Student: The target is a carboxylesterase family protein from Bradyrhizobium, possibly a single domain of it: MAGGAEDMGAIVQWVAENIALRGGDPKRIFLMGQSAGALHVASYVAHGEFHKVKGGGLAGAIMVSGIYDLTASPAGDAELAYYGSDPSRYAERSSLQGLVASPIPFLITAAELDPPRFVEQFELMKQASCKRPSGCARSFMLSQHSHMSEVYAINTPDTRLTDEILEFVKSVK

The starting binder is a nanobody, numbered sequentially rather than by an antibody scheme: QVQLVESGGGLVQAEGSLRLSCLVSGDASDAIYMGWYRQAPGKQREFVARIFFNGDTSYADSVRGRFTISKDNSKKTLYLQMGSLQPEDTAVYYCRLVSRRDYWGQGTQVTVSS

The two are predicted to dock like this:
């Protein structure tokens, strides 16, 4: 968990320092992740100790079917294997509190047919995000999609996910 | 700096009712949500109900329709009204407050006899 978010810090710093030489805008860096990737993006946004660029270096973050509060439900075998064997550490590893505190804009999504844990996390983060000084985070549920089909639909006639992502990106700055 | 103290547990007959209370001391103004969890012997602690700072609630499927979470901000107290109790509801019930930090109470025993 910490290693992935720390690596993102180094990557964001490199992009911020170098992308202009390649025609990009260092003030328009977005991070996107799905499933485990969303967990790492959330951790990066939530935990300032990983930021090598002041403020985190992101214009926004996009988290698709993420897990934000590791303590929201009991830890099963999969959770212990993935998040670590000591559930007492899950509160400090959770991103929920840091996402609520963060000034970085973010978009959260989930698939209607996701495993219940992801749908529960989406609803929890959606509701919690309204505590942010900036108000509720942009969110939407992808109807008639599953954990896998939501990303496999990218570049198909089903443009719902990409449309929402592009609208979010355009709405920032 | 935040402390949570549960009360109201005890022995109750099946189909009976019980109300748990959780007194919050300290500064909880930054709370994102509060909730109730339970742990039966030999099982993992499981989610029961939560209430967000704005009053929105959610429930585990196993208790939906039978339990009601609420809070009284003037008394700094979180409640769990439990109805239609069954032996399967027997557990230690814990109050939780999620803010910048994660706070748990020490728990209160609920025992439902048949």
């Amino acid at each position: 968990m910490a290693g992935g978010a720390e690596d993102m810090g180094a990557i964001v710093q490199w992009v911020a320092e170098n992308i202009a030489l390649r025609g990009g805008d260092p003030k328009r860096i977005f991070l996107m992740g799905q499933s485990a990737g969303a967990l790492h993006v959330a951790s990066y946004v939530a935990h300032g100790e990983f930021h090598k660029v002041k403020g985190g270096g992101l214009a926004g973050a996009i988290m698709v079917s993420g897990i934000y509060d590791l303590t929201a439900s009991p830890a099963g075998d999969a959770e212990l294997a993935y998040y670590g064997s000591d559930p007492s550490r899950y509160a400090e590893r959770s991103s929920l509190q840091g996402l609520v505190a963060s000034p970085i804009p973010f978009l959260i999504t989930a698939a209607e047919l996701d495993p219940p844990r992801f749908v529960e996390q989406f609803e929890l983060m959606k509701q919690a995000s309204c505590k942010r000084p900036s108000g509720c985070a942009r969110s939407f549920m992808l109807s008639q999609h599953s954990h896998m089909s939501e990303v496999y639909a990218i570049n198909t006639p089903d443009t719902r996910l990409t449309d929402e992502i592009l609208e979010f990106v355009k709405s920032v700055k | 700096q935040v402390q949570l103290v549960e009360s109201g547990g005890g022995l109750v007959q099946a189909e009976g009712s019980l109300r748990l209370s959780c007194l919050v001391s300290g500064d909880a103004s930054d709370a994102i949500y509060m909730g109730w969890y339970r742990q039966a012997p030999g099982k993992q602690r499981e989610f029961v109900a939560r209430i967000f700072f704005n009053g929105d609630t959610s429930y585990a499927d196993s208790v939906r329709g039978r339990f009601t979470i609420s809070k009284d901000n003037s008394k700094k107290t979180l409640y769990l009204q439990m109805g239609s109790l069954q032996p399967e509801d027997t557990a230690v019930y814990y109050c939780r407050l999620v803010s910048r930090r994660d706070y748990w109470g020490q728990g209160t025993q609920v025992t439902v006899s048949s």

Where do they meet?

Tutor: The target presents loop residues Asp69, Thr71, Ala72, Pro74 and Ala75, and helical residues Ala91, Leu96, Gln97, Val100, Leu124, Gln127, Ala128, Cys130 and Lys131. All structures and outcomes here are computed, not measured, with each effect judged by comparing predicted interfaces. Each round modifies the best design so far, the baseline.

Student: What does F52Y+S99G do?

Tutor: It underperforms in silico by a wide margin. The binder's Phe52, in CDR2, lies against target Leu124, Gln127 and Ala128, while the backbone of its Ser99, in CDR3, hydrogen-bonds to target Gln97. The variant has no reliable predicted placement. An added hydroxyl might crowd the helix, or glycine might loosen the loop, but the two cannot be separated.

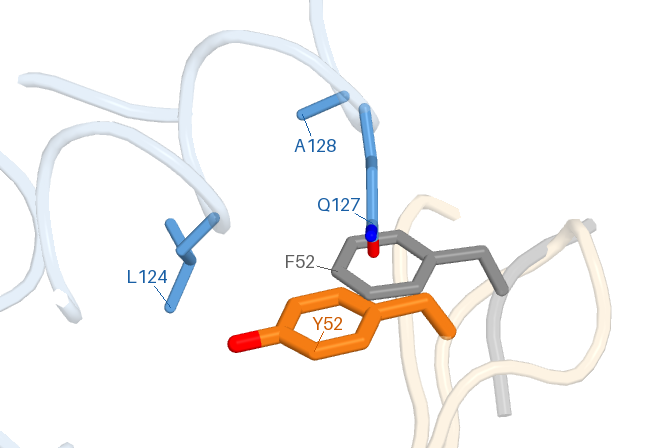
F52Y beside target Leu124, Gln127 and Ala128, with the old side chain gray, the new one orange and target residues blue. In every panel, a dashed line is a polar contact in that particular model; the text counts only contacts that most of the models share.

Student: And I32L+S99H?

Tutor: This pair also underperforms badly in silico. The binder's Ile32, in CDR1, rests on target Gln97, Val100 and Ala128. Leucine branches differently, and histidine adds bulk where Ser99 meets Gln97. Either could disturb the fit, and no convincing complex emerges.

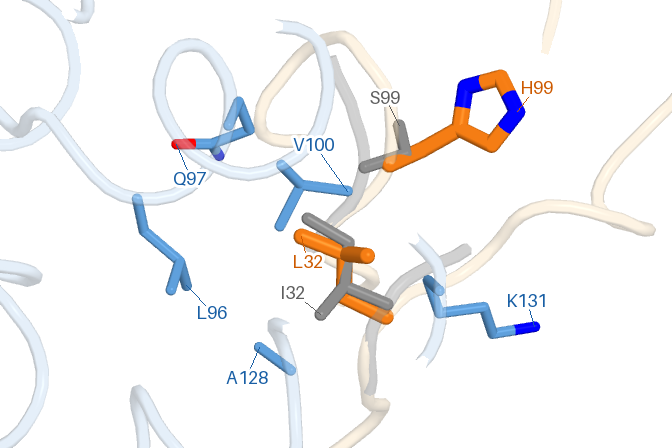
I32L+S99H near target Leu96, Gln97, Val100, Ala128 and Lys131.

Student: What about A31I+F52Q?

Tutor: It roughly matches the baseline in silico, so it is not kept. Binder position 31 only grazes target Lys131 with either residue. Gln52 gives up the ring's contacts with target Gln127 and Ala128, but stays against Leu124 and hydrogen-bonds to its backbone, while the binder's Phe53 picks up Gln127. The new bond may offset the lost packing.

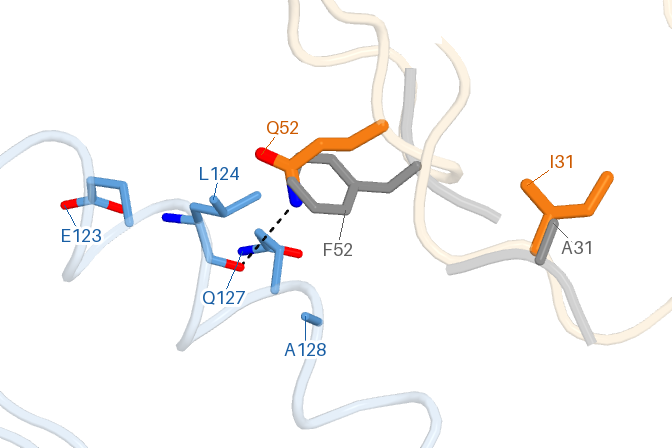
A31I+F52Q with target Glu123, Leu124, Gln127 and Ala128.

Student: How does R96S fare?

Tutor: It underperforms heavily in silico. The binder's Arg96, in CDR3, forms a salt bridge with target Asp69 and hydrogen-bonds to Thr71, including its backbone. With serine, the binder cannot be placed with confidence, probably because this side chain has neither the reach nor the charge.

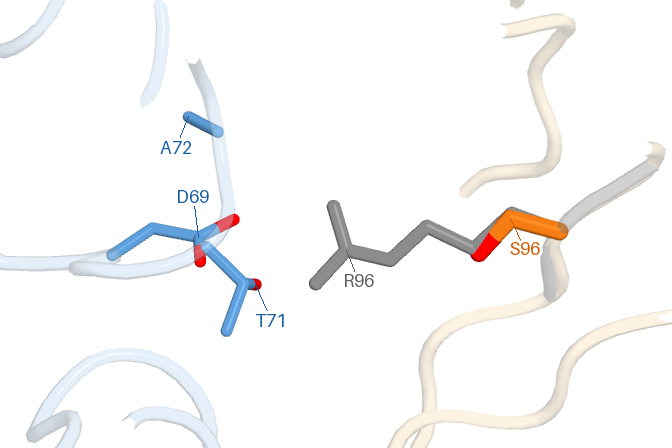
R96S overlaid on the baseline pose, beside target Asp69, Thr71 and Ala72.

Student: What happens with V98L?

Tutor: It outperforms the baseline in silico and takes its place. This CDR3 residue leans on target Gln97 both before and after. Elsewhere, the binder's Tyr37 gains a hydrogen bond to the backbone of target Ala72 and its Asp56 reaches Gln127, although the Arg96 salt bridge and Gln44's contact with target Pro74 drop out. The longer side chain may reseat the binder a little.

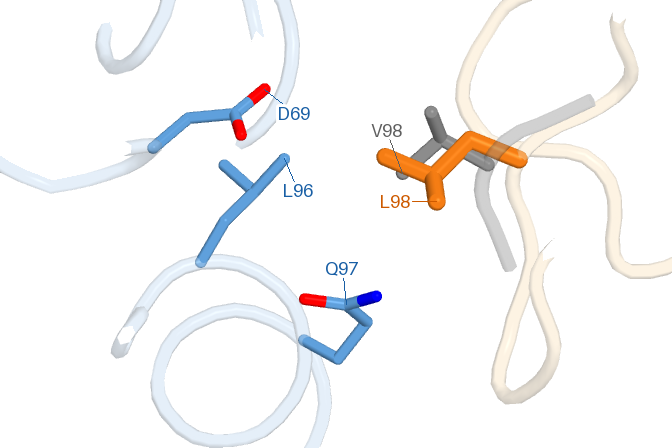
V98L among target Asp69, Leu96 and Gln97.

Student: And L98F at the same position?

Tutor: In silico, it underperforms sharply. The ring touches target Asp69 and Leu96 as well as Gln97, but the binder loses Ser99's backbone bond to Gln97 and Asp56's contact with Gln127. Phenylalanine may be too bulky for CDR3 to settle as before, so touching more of the target is no guarantee of improvement.

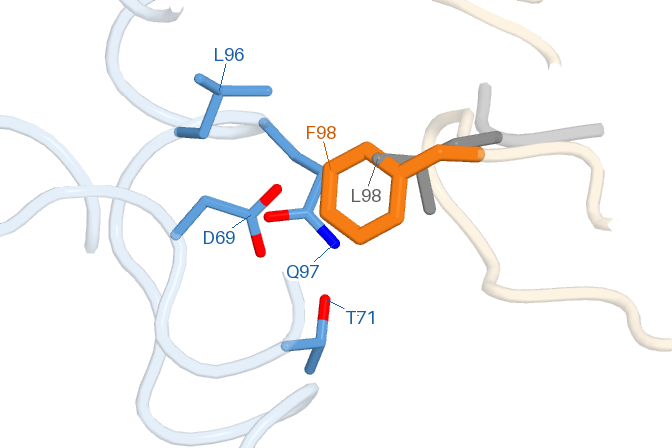
L98F with target Asp69, Thr71, Leu96 and Gln97.

Student: What does F52Y+L98F give?

Tutor: A design that severely underperforms in silico. The binder's contacts from Phe52 to the Leu124 helix and from Leu98 to Gln97 give way to an uncertain arrangement. Since L98F is harmful alone, this says little about tyrosine.

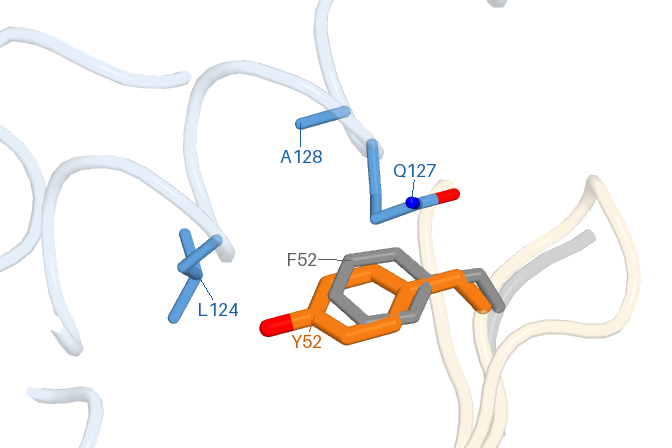
F52Y overlaid on the baseline pose, next to target Leu124, Gln127 and Ala128.

Student: How about A31T+R100N?

Tutor: The pair is about level with the baseline in silico, and Leu98 remains the only change carried. The binder's Ala31 has a backbone hydrogen bond to target Lys131, which Thr31 merely brushes. Binder position 100, in CDR3, skims target Gln97 either way. Hydrogen bonds to target Ala72 disappear while packing on Ala72, Pro74 and Leu96 appears, perhaps an even trade.

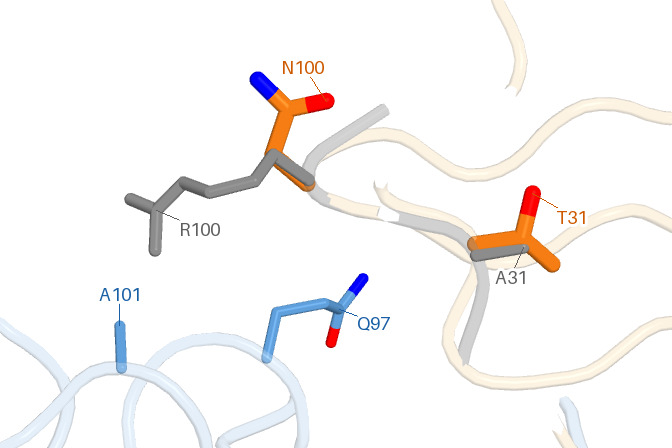
A31T+R100N with target Gln97 and Ala101.

Student: What is the result of F52W?

Tutor: It underperforms drastically in silico. Where the binder's Phe52 fits against target Leu124, Gln127 and Ala128, tryptophan yields no dependable pose. This replacement stands alone, and it suggests limited room on that helix, consistent with the tolerated glutamine and both tyrosine variants.

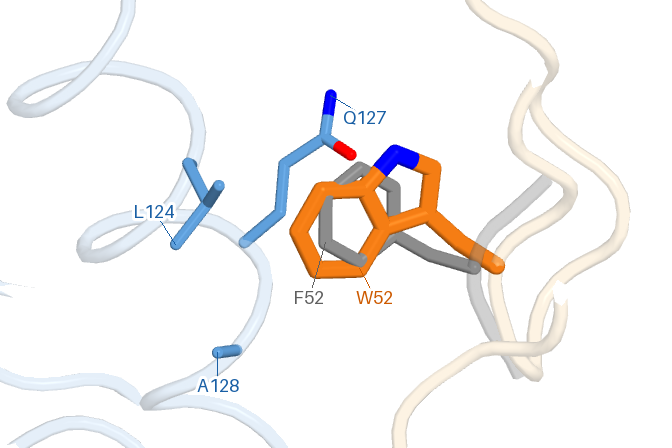
F52W beside target Leu124, Gln127 and Ala128.

Student: And S29I+R96F?

Tutor: Together they underperform in silico by a long way. In the baseline, the backbone of binder Ser29 in CDR1 bonds to target Lys131, and Arg96 bonds to target Thr71. The variant's position is unresolved. Phenylalanine cannot make arginine's hydrogen bonds, a likely cause given R96S, though Ile29 may contribute.

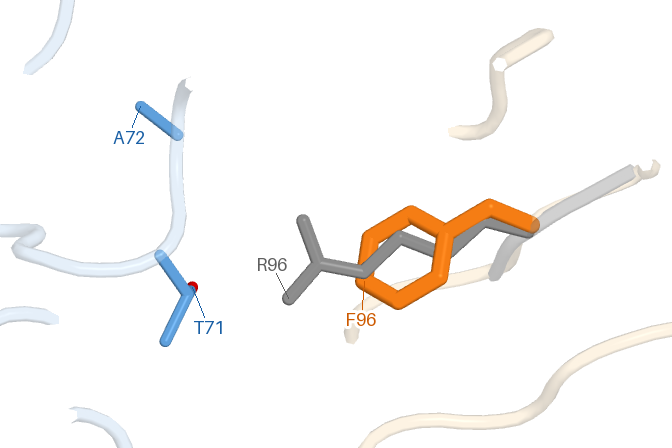
R96F overlaid on the baseline pose, near target Thr71 and Ala72.

Student: What does Y33F do?

Tutor: It outperforms the baseline in silico and is carried forward with Leu98. In CDR1, the binder's Tyr33 hydrogen-bonds to target Asp69, whereas Phe33, lacking the hydroxyl, nestles against Leu124. The binder's Ile32 adds target Leu96 and Lys131, and Gln44 regains Pro74, while backbone hydrogen bonds involving Lys131 and Ala72 go. A fully nonpolar ring plausibly suits this leucine-lined patch better.

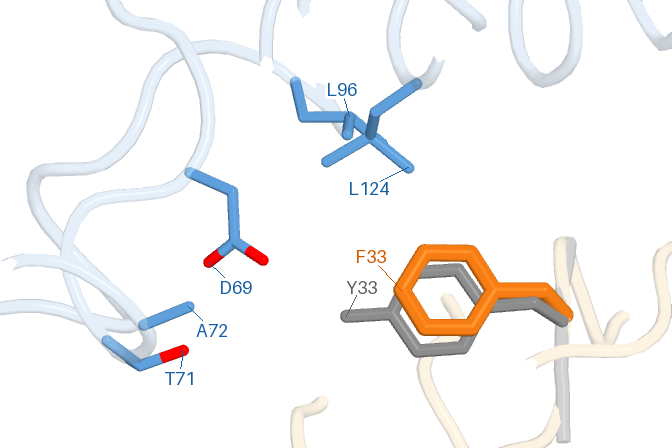
Y33F among target Asp69, Thr71, Ala72, Leu96 and Leu124.

Student: What about I32V, next door?

Tutor: That replacement underperforms greatly in silico. The binder's Ile32 now spans target Leu96, Gln97, Val100, Ala128 and Lys131, and valine leaves the complex poorly defined. Being just one carbon shorter, it may fail to fill the space between the helices.

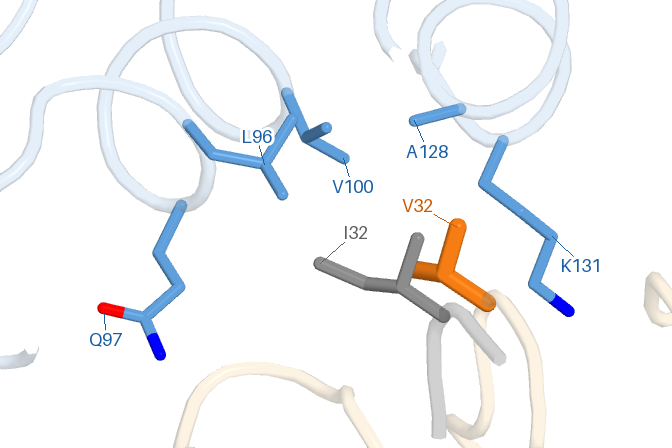
I32V with target Leu96, Gln97, Val100, Ala128 and Lys131.

Student: And R100K+R101S?

Tutor: These make no real difference in silico and are set aside. The binder's Lys100 hardly meets target Gln97, just like the arginine, and position 101 has no lasting target contact in either form. Ile32 loses target Lys131 without evident cost. Both replacements seem peripheral to the interface.

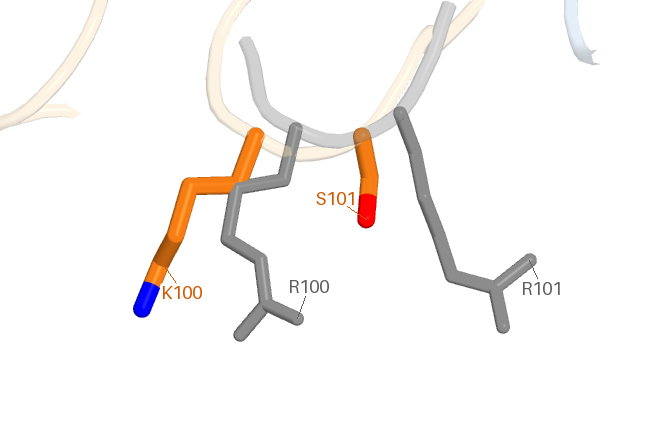
R100K+R101S, with no target residue close enough to be drawn.

Student: How does I32M compare?

Tutor: It underperforms in silico, plainly but less than valine. The binder's Met32 keeps target Gln97 and Val100 but loses Leu96, Ala128 and Lys131, and a new hydrogen bond from framework Arg45 to the target's Thr71 backbone does not compensate. Taken with the valine and leucine variants, this suggests that isoleucine's shape matters, beyond being hydrophobic.

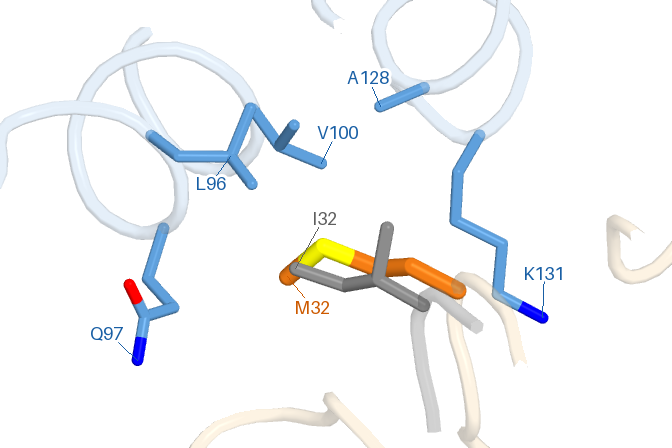
I32M with target Leu96, Gln97, Val100, Ala128 and Lys131.

Student: What comes of R96Y?

Tutor: It markedly underperforms in silico. In this baseline, the binder's Arg96 again pairs with target Asp69 and hydrogen-bonds to Thr71, and tyrosine produces no trustworthy docking. It can donate a hydrogen bond but is rigid and uncharged. As with serine and phenylalanine, the likely deficit is a long, positive side chain.

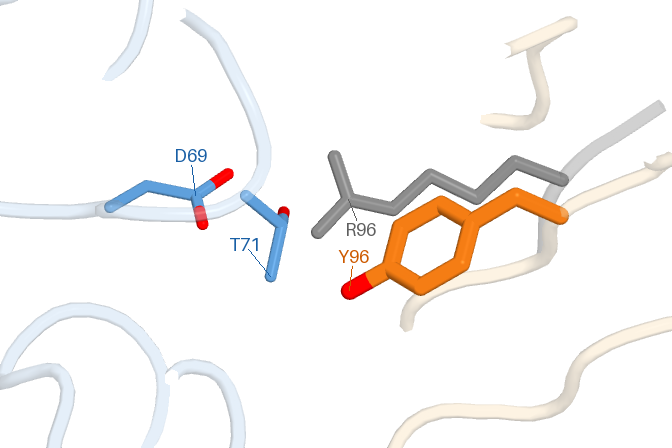
R96Y beside target Asp69 and Thr71.

Student: And L98V+R100K?

Tutor: The combination outperforms the baseline in silico and succeeds it. The binder's Leu98 touches target Leu96 and Gln97, while the restored Val98 keeps only Gln97. Lys100 stays at the fringe of Gln97, and contact with target Leu96 passes from the binder's Ile32 to Phe33. Valine may suit Phe33 as leucine suited Tyr33, but neither replacement is isolated here, so the credit belongs to the pair.

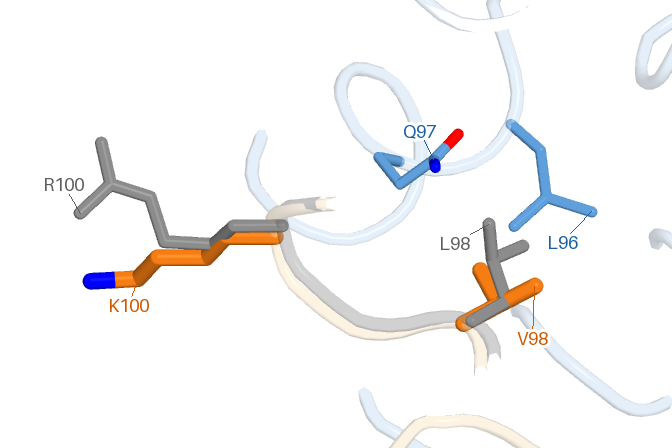
L98V+R100K near target Leu96 and Gln97.

Student: What does D30W do?

Tutor: It underperforms by a large margin in silico. This CDR1 position of the binder has only glancing contact with target Lys131, as aspartate or tryptophan, so the contacts do not explain the drop.

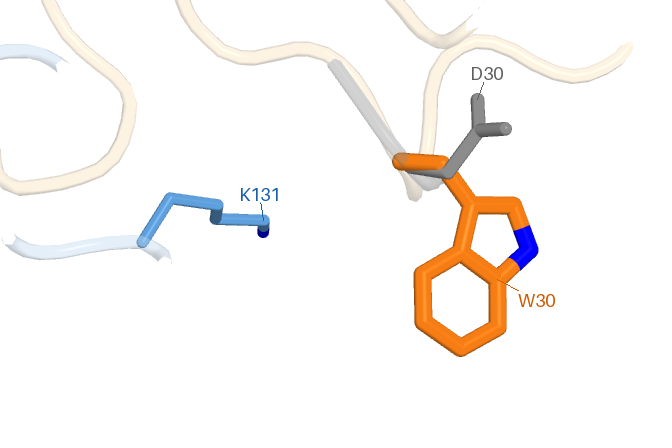
D30W next to target Lys131.

Student: Which design is best overall?

Tutor: The baseline from the L98V+R100K round, which far outperforms the start in silico and has a confidently predicted interface. With position 98 back to valine, it differs from the start only by Y33F+R100K: QVQLVESGGGLVQAEGSLRLSCLVSGDASDAIFMGWYRQAPGKQREFVARIFFNGDTSYADSVRGRFTISKDNSKKTLYLQMGSLQPEDTAVYYCRLVSKRDYWGQGTQVTVSS

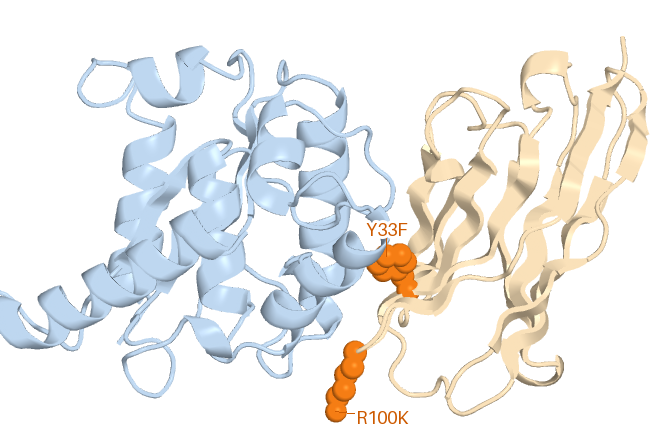
The whole final complex, with the target pale blue, the binder pale orange and side chains that differ from the start as orange spheres.

Student: So what does this target want from a binder?

Tutor: The predictions favor closely fitted hydrophobic side chains on its helices and a positive anchor at its loop. That means binder Ile32 against target Val100, Ala128 and Lys131, Phe33 against Leu96 and Leu124, and Arg96 bonding to Asp69 and Thr71. Binder position 52 suits phenylalanine on Leu124, Gln127 and Ala128, though glutamine is tolerated alongside A31I. Position 98 suits valine or leucine on Gln97, apparently depending on its neighbors. Around these, the binder's Phe53 covers target Cys130 and Lys131, Arg50 meets Leu124, Tyr37 and Gln44 meet Ala72 and Pro74, and Asp102 meets Ala91, though none of these is varied.

Binder positions 31, 100 and 101 appear more permissive. The predictions argue against replacing Arg96 with an uncharged residue, reshaping Ile32, or placing tryptophan at 30 or 52 or phenylalanine at 98. Tyrosine at 52 and changes at 29 or 99 deserve caution too, although they appear only in combinations.